# Designing a minibinder for ribosomal protein L6

The target is 50S ribosomal protein L6 from Candidatus Heimdallarchaeota archaeon LC_3.

Target sequence: MKYNQIIERRKVEIPDEVTVTIESGKKIVVKGKLGKLEKSFPRVSTYVEIQKEEGKKVLAIWDYFPKKRQKAMVGTIQGLINNMITGVQKGYSYKLKIIYSHFPITVTTAKNGVIITGQYGNREKRFIPIYKGIKTTVKGEDLTLEGNDLEKVSQSAARIQESTKLRGKYSKDPRIFQDGIYIYESGPNV

Starting binder: GMTYEELKEKMAEEYRKDDPDVTEEEILEDLRFFKENPSAFAYMKGFIPGLSLEEMIKLLKEVDQ

This is the structural model for those sequences.
């Protein structure tokens, strides 16, 4: 028999410009210049606490006698909170390229979505919904999604890309089979 | 590409290496967690090498279907 380690602990340094609080139900609230984000972690037994180390505020995240699953969850929560801090400080962008060879594809912005026209020659407009609070910008063949919530921005970008994938006979048409809207760059703003 | 059932099975196999008593409920709860937080699964990509964020988002739509 082997024993697991006694504690798996990680920390997230909290920048001075960012406020992190823990509310009931393990609801972590992160506030910064780009707004507020909230996430709850009620399912996991992992402990979270605001601590002060060497004069700096940190969010401590730990489990006792952890198995591999619990060790991974401690690291996952650390990553999610880092993403929230980055989101409220710098924000996130997903950049998509509008690709076509034969039938031009036109993208216009709409409230909580984008409108696609011209894919595979179709003249009817198609609305693709995205999450609230995401700024969309269209410039030529470049589409940019921006927001403070990585989950919402990434899911919105993925929805646009998936919704423009060709299916059936269109995916085999040599004039258009590569056409679509594709994510080519993503990450925190600088 | 990978199916949702293949994703679920790979996750279950990896969990069982360290915890043979892991339950299907525990596996499903983690999948639901990743559905709500898809970027979190990226921290587990040593789990399933080569899985992109958009692929994971698509697959996780099927949880609880």
């Amino acid at each position: 028999m082997k024993y697991n380690q006694i504690i798996e602990r990680r920390k997230v340094e909290i920048p001075d410009e960012v406020t992190v609080t823990i509310e009931s139900g393990k609801k972590i609230v992160v506030k910064g210049k780009l707004g507020k984000l909230e996430k709850s972690f009620p399912r996991v037994s992992t402990y979270v606490e605001i601590q002060k180390e060497e004069g700096k505020k940190v969010l401590a995240i730990w489990d006792y006698f952890p198995k591999k699953r619990q060790k991974a969850m401690v690291g996952t929560i650390q990553g999610l909170i880092n993403n929230m801090i980055t989101g409220v400080q710098k924000g996130y962008s997903y950049k998509l390229k509008i690709i076509y060879s034969h039938f031009p594809i036109t993208v216009t912005t709409a409230k909580n979505g984008v409108i696609i026209t011209g894919q595979y020659g179709n003249r009817e407009k198609r609305f693709i919904p995205i999450y609230k609070g995401i700024k969309t910008t269209v410039k030529g063949e470049d589409l940019t999604l921006e927001g403070n919530d990585l989950e919402k921005v990434s899911q919105s970008a993925a929805r646009i890309q998936e919704s423009t994938k060709l299916r059936g006979k269109y995916s085999k048409d040599p004039r258009i089979f590569q056409d679509g809207i594709y994510i080519y760059e993503s990450g925190p703003n600088v | 590409g990978m199916t949702y059932e293949e994703l679920k099975e790979k996750m279950a196999e990896e969990y069982r290496k360290d915890d043979p008593d892991v339950t299907e409920e525990e596996i499903l709860e983690d999948l639901r967690f990743f559905k709500e937080n898809p970027s979190a699964f990226a921290y587990m990509k040593g789990f399933i090498p080569g899985l992109s964020l958009e692929e994971m988002i698509k697959l996780l739509k099927e949880v609880d279907q």

All structures and binding changes here are computed predictions, not experimental observations.

## Mutant 1

What do E29W, D30Q and N37D do? In the binder's helix 2, E29 and D30 form salt bridges with target R43 and R69, respectively. Loop residue N37 hydrogen-bonds to target K39.

Result: Predicted affinity falls sharply, and no reliable pose emerges. Removing acids that face arginines is a plausible cause.

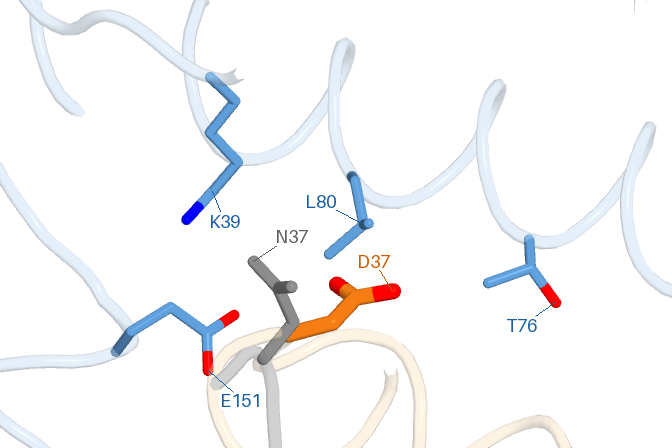
N37D overlaid on the earlier pose near target K39, L80 and E151, with the old side chain gray, the new orange and target residues blue. The close-ups each come from a single predicted structure, whose polar contacts are dashed; the text goes by what most predictions agree on, which may be fewer bonds.

## Mutant 2

How do F34Y in helix 2 and L53M in helix 4 fare? F34 grazes target T76, while L53 brushes target Y94 and S154.

Result: The modelled interaction gets stronger, making this the working design. M53 rests against target S154 and Y34 still only grazes T76, while contacts with target N83 and A72 disappear elsewhere. These contacts do not clearly explain the gain.

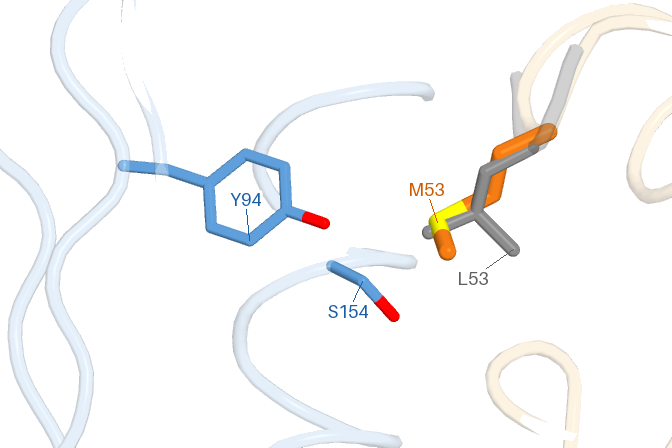
L53M beside target Y94 and S154.

## Mutant 3

What follows from E14F, D30R, F33H and N37S? E14, in helix 1, pairs with target K68, D30 with R69, and N37 with K39. F33 nestles among target F41, M73, T76 and L80.

Result: The combination is predicted to diminish binding greatly, leaving the pose uncertain. R30 may repel target R69, and histidine may suit the greasy patch poorly.

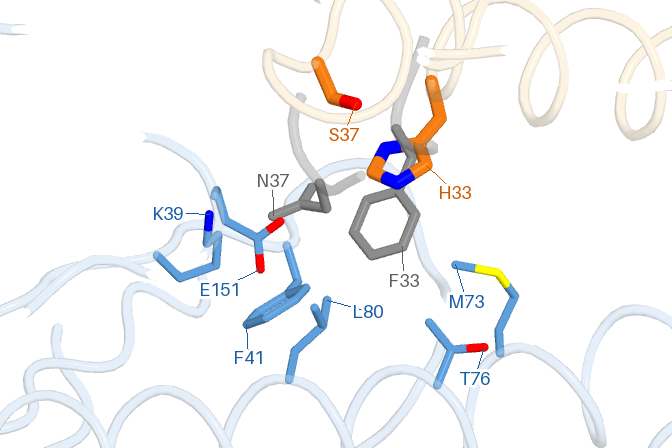
F33H and N37S overlaid on the earlier pose near target K39, F41, M73 and L80.

## Mutant 4

What about E25L, E26D and Y43W? In helix 2, E25 has no lasting target contact and E26 forms a salt bridge with target R69. Y43, in helix 3, skims target A72 and T76.

Result: Predicted affinity falls. W43 leans on target A72, while D26 touches R69 without the salt bridge, perhaps because aspartate is too short.

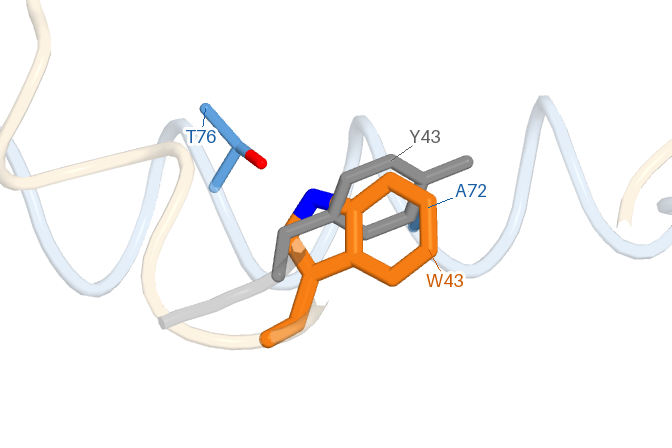
Y43W beside target A72 and T76.

## Mutant 5

How does the binder respond to E26I, E29Y and K58R? E26 and E29 pair with target R69 and R43, respectively, and K58, in helix 4, with target E162.

Result: The modelled interaction weakens, with no dependable pose. K58R keeps its charge, so the lost acids are the likelier cause.

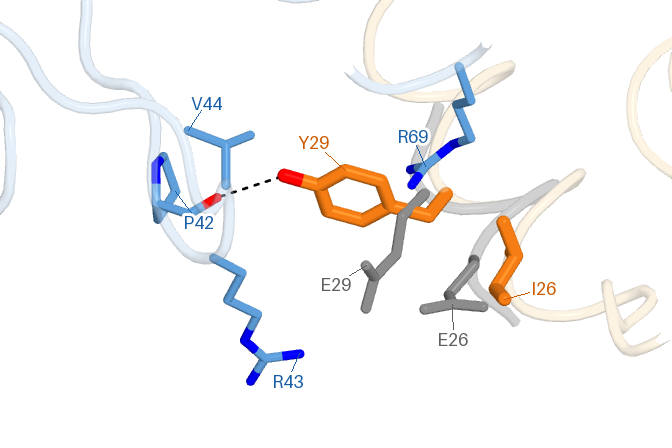
E29Y and E26I near target R43 and R69.

## Mutant 6

What does Y15R do alone? Y15, in helix 1, lies against target R69.

Result: Predicted affinity drops steeply, and the binder cannot be placed with confidence. Arginine probably brings repulsion where the ring offered a flat packing surface.

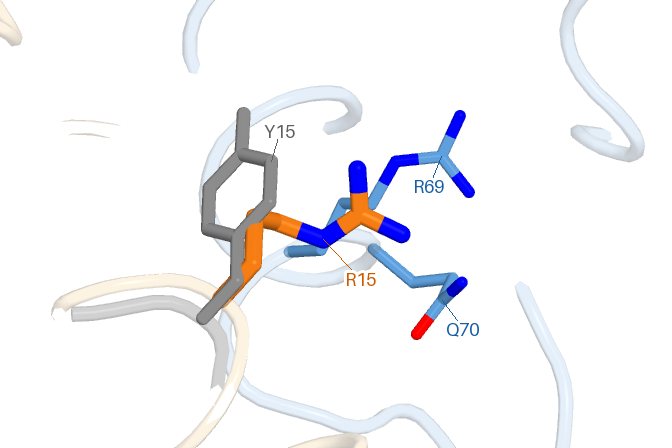
Y15R overlaid on the earlier pose beside target R69 and Q70.

## Mutant 7

And E14Y alone? E14 forms a salt bridge with target K68.

Result: This change is predicted to boost binding and joins the working design. Y14 packs against target K68, as does binder K17, and Y43 regains a hydrogen bond to target N83. A ring along the lysine's hydrocarbon stem may be worth more than an exposed charge pair.

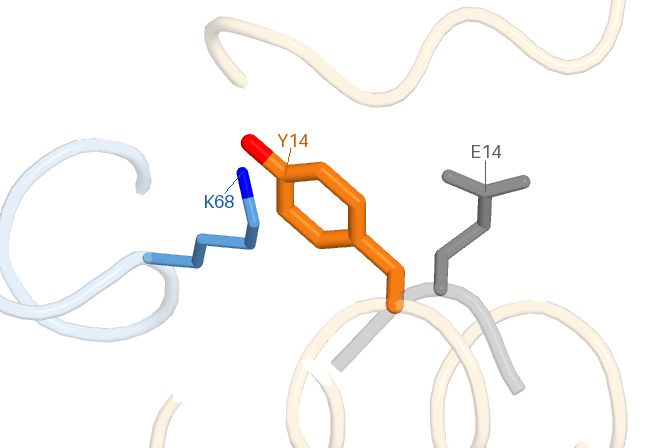
E14Y beside target K68.

## Mutant 8

What happens with Y34F, M56I and I57K? Y34 now hydrogen-bonds to target T76. In helix 4, M56 makes no steady target contact, while I57 sits against target S154, Q155 and A158.

Result: The modelled interaction gets much weaker. F34 lacks the bonding hydroxyl and loses T76, while K57 only brushes isoleucine's former partners. Either loss could contribute.

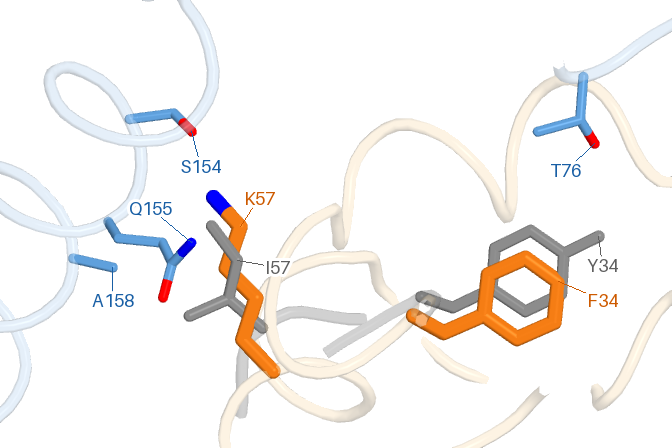
I57K and Y34F with target T76, S154, Q155 and A158.

## Mutant 9

Where do E29P and P38V lead? E29 bridges target R43 and R69, and P38, in helix 3, rests on target E151 and Q155.

Result: Predicted affinity falls a long way. V38 makes a backbone hydrogen bond to target E151, but P29 has no steady contact and E26 also lets go of R69. Proline removes a charge and may distort helix 2.

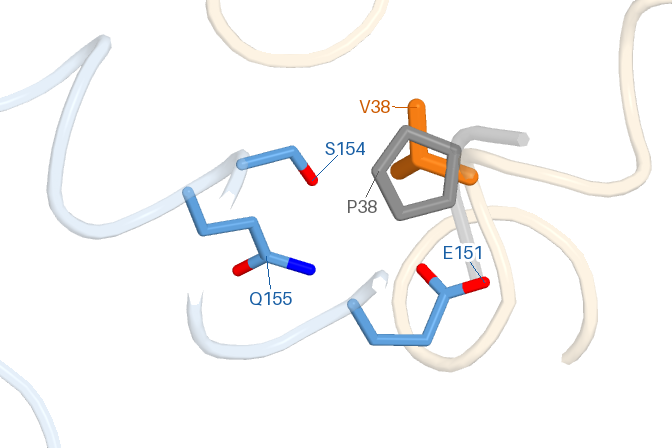
P38V near target E151, S154 and Q155.

## Mutant 10

What is the effect of E36D, Y43L and M53L? E36, in helix 2, grazes target E151 and Q155. Y43 lies on target G79 and hydrogen-bonds to N83, while M53 skims target Y94 and S154.

Result: Predicted affinity is essentially unchanged, and the working design stays. D36 remains peripheral, L53 touches target S154, and L43 keeps G79 without the N83 bond, suggesting that bond is dispensable.

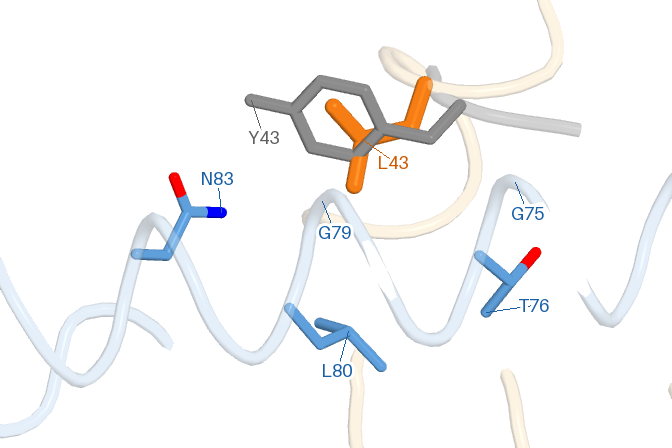
Y43L near target G79 and N83.

## Mutant 11

How do D19E, D30E and M44F fare? Loop residue D19 pairs with target K67, and D30 with R69. M44, in helix 3, contacts target A72.

Result: The trio is predicted to diminish binding severely, and no trustworthy pose is found. Charges are preserved, so longer acids or a bulky ring may simply fit badly.

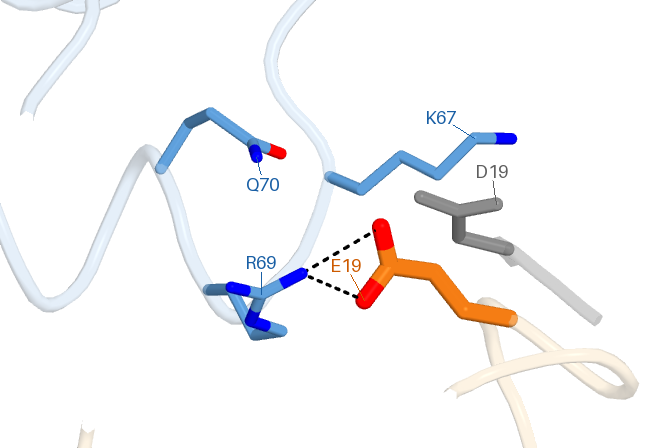
D19E near target K67, R69 and Q70.

## Mutant 12

What do P38V, S39T and A40I do in helix 3? P38 touches target E151 and Q155, S39 hydrogen-bonds to target N83 and E151, and A40 meets target L80.

Result: The modelled interaction becomes far weaker. V38 and T39 bond to target E151, and I40 reaches T76, G79 and L80, but the N83 bonds from binder positions 39 and 43 vanish. Branched side chains may crowd this stretch.

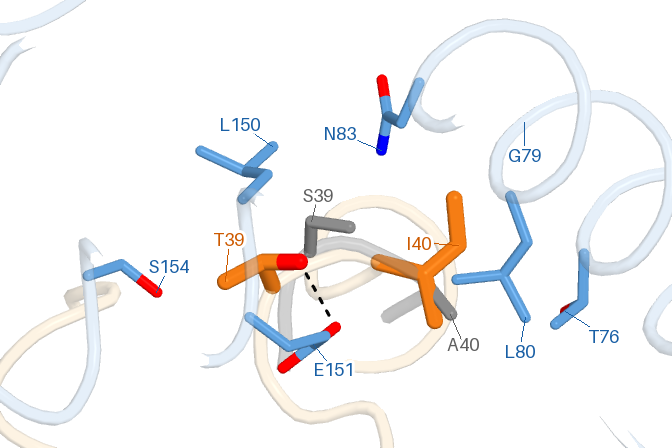
S39T and A40I near target L80, N83 and E151.

## Mutant 13

What comes of K17D, E36R and N37Y? K17, in helix 1, lies against target K68, and E36 grazes target E151 and Q155. N37 hydrogen-bonds to target K39 and touches L80 and E151.

Result: Predicted affinity rises, and all three changes enter the working design. D17 forms a salt bridge with target K68. Y37 packs against target K39, L80 and E151 and hydrogen-bonds to the S40 backbone, while R36 stays marginal. The new charge pair and the ring may both help.

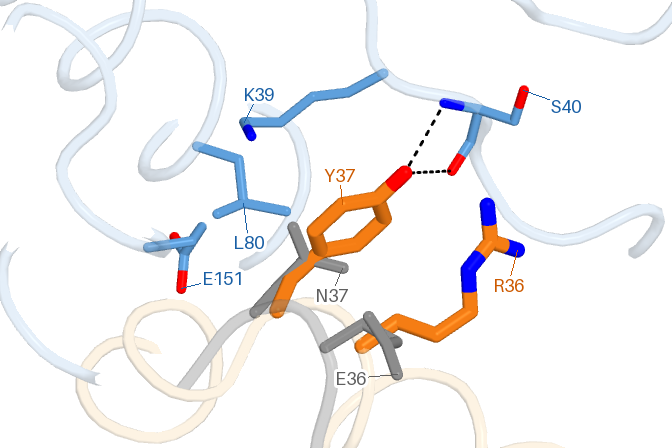
N37Y and E36R near target K39, S40, L80 and E151.

## Mutant 14

What about Y14F, P38A, Y43V and M53F? Y14 rests on target K68 and P38 on Q155. Y43 contacts target G79 and N83, and M53 brushes Y94, L150 and S154.

Result: Predicted affinity plunges and the binder shifts. F14 keeps target K68, V43 meets T76 and F53 meets S154, but A38 makes only glancing contact. Y34 loses its T76 bond and A40 leaves L80, so the shift may loosen the central interface.

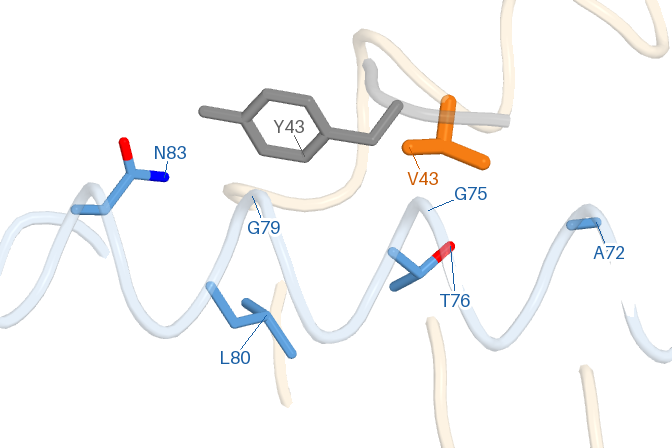
Y43V near target T76, G79 and N83.

## Mutant 15

What follows from E5K, I27V, A42G and Y43S? E5, I27 and A42, in helices 1, 2 and 3, have no persistent target contacts. Y43 lies on target G79 and bonds to N83.

Result: The set is predicted to boost binding and becomes the working design. S43 hydrogen-bonds to target T76, while M44 leaves A72. A small polar residue may suit this helix face, though the other changes could act through the binder's fold.

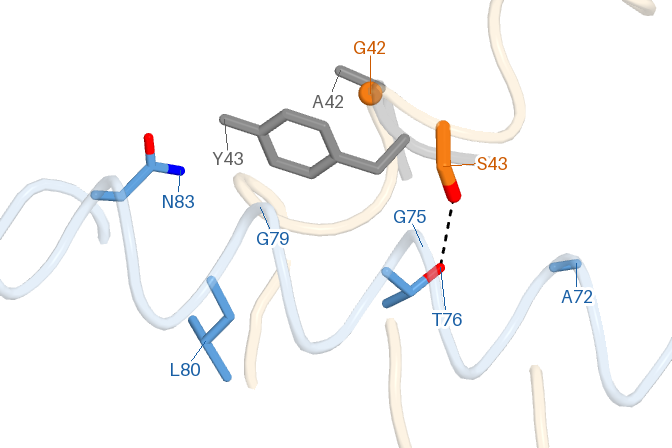
Y43S and A42G near target T76, G79 and N83.

## Mutant 16

How do Y15L and K58L fare? Y15 lies against target R69, and K58 forms a salt bridge with target E162.

Result: The modelled interaction gets weaker, so the working design stands. Both leucines keep their partners, but L15 offers no aromatic face and L58 no charge, either of which may matter.

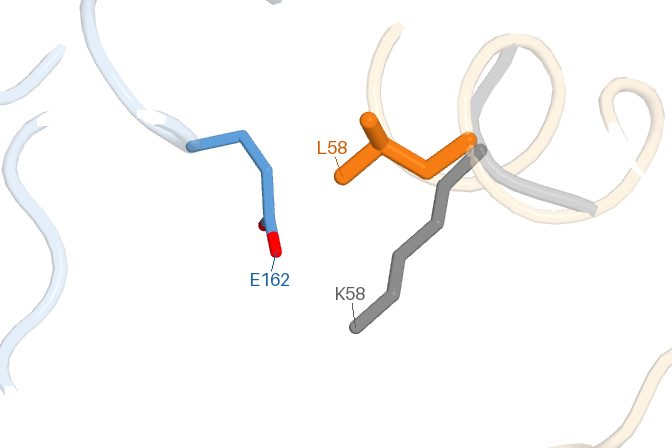
K58L beside target E162.

## The final design

Mutant 15 is the best overall, combining the changes from mutants 2, 7, 13 and 15. Its interface is confidently modelled, and its predicted binding is far stronger than the starting binder's.

Final sequence: GMTYKELKEKMAEYYRDDDPDVTEEEVLEDLRFYKRYPSAFGSMKGFIPGLSMEEMIKLLKEVDQ

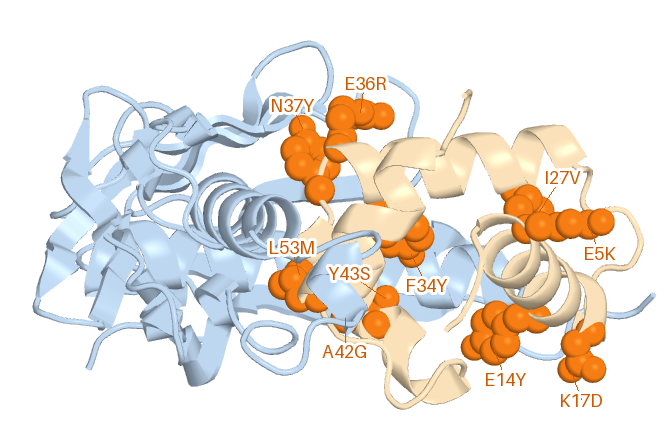
The final complex, with the target pale blue, the binder pale orange and side chains that differ from the start as orange spheres.

## What this target wants

Around target K67, K68 and R69, the predictions favor acids and aromatic rings: binder D17, D18, D19, E26, E29 and D30, alongside Y14 and Y15. Only those two tyrosine positions were tested singly, so the other preferences are less certain.

In the center, they favor binder F33 against target F41 and M73, Y37 against K39 and L80, and hydroxyls at binder positions 34 and 43 for target T76. P38, S39 and A40 provide a compact fit near target Q155, E151 and L80. In helix 4, hydrophobic I57 covers target A158 and positive K58 pairs with target E162.

The predictions argue against positive charge facing target R69, removing or resizing the helix 2 acids that meet the arginines, enlarging binder positions 38 to 40, and replacing I57 with a charged residue.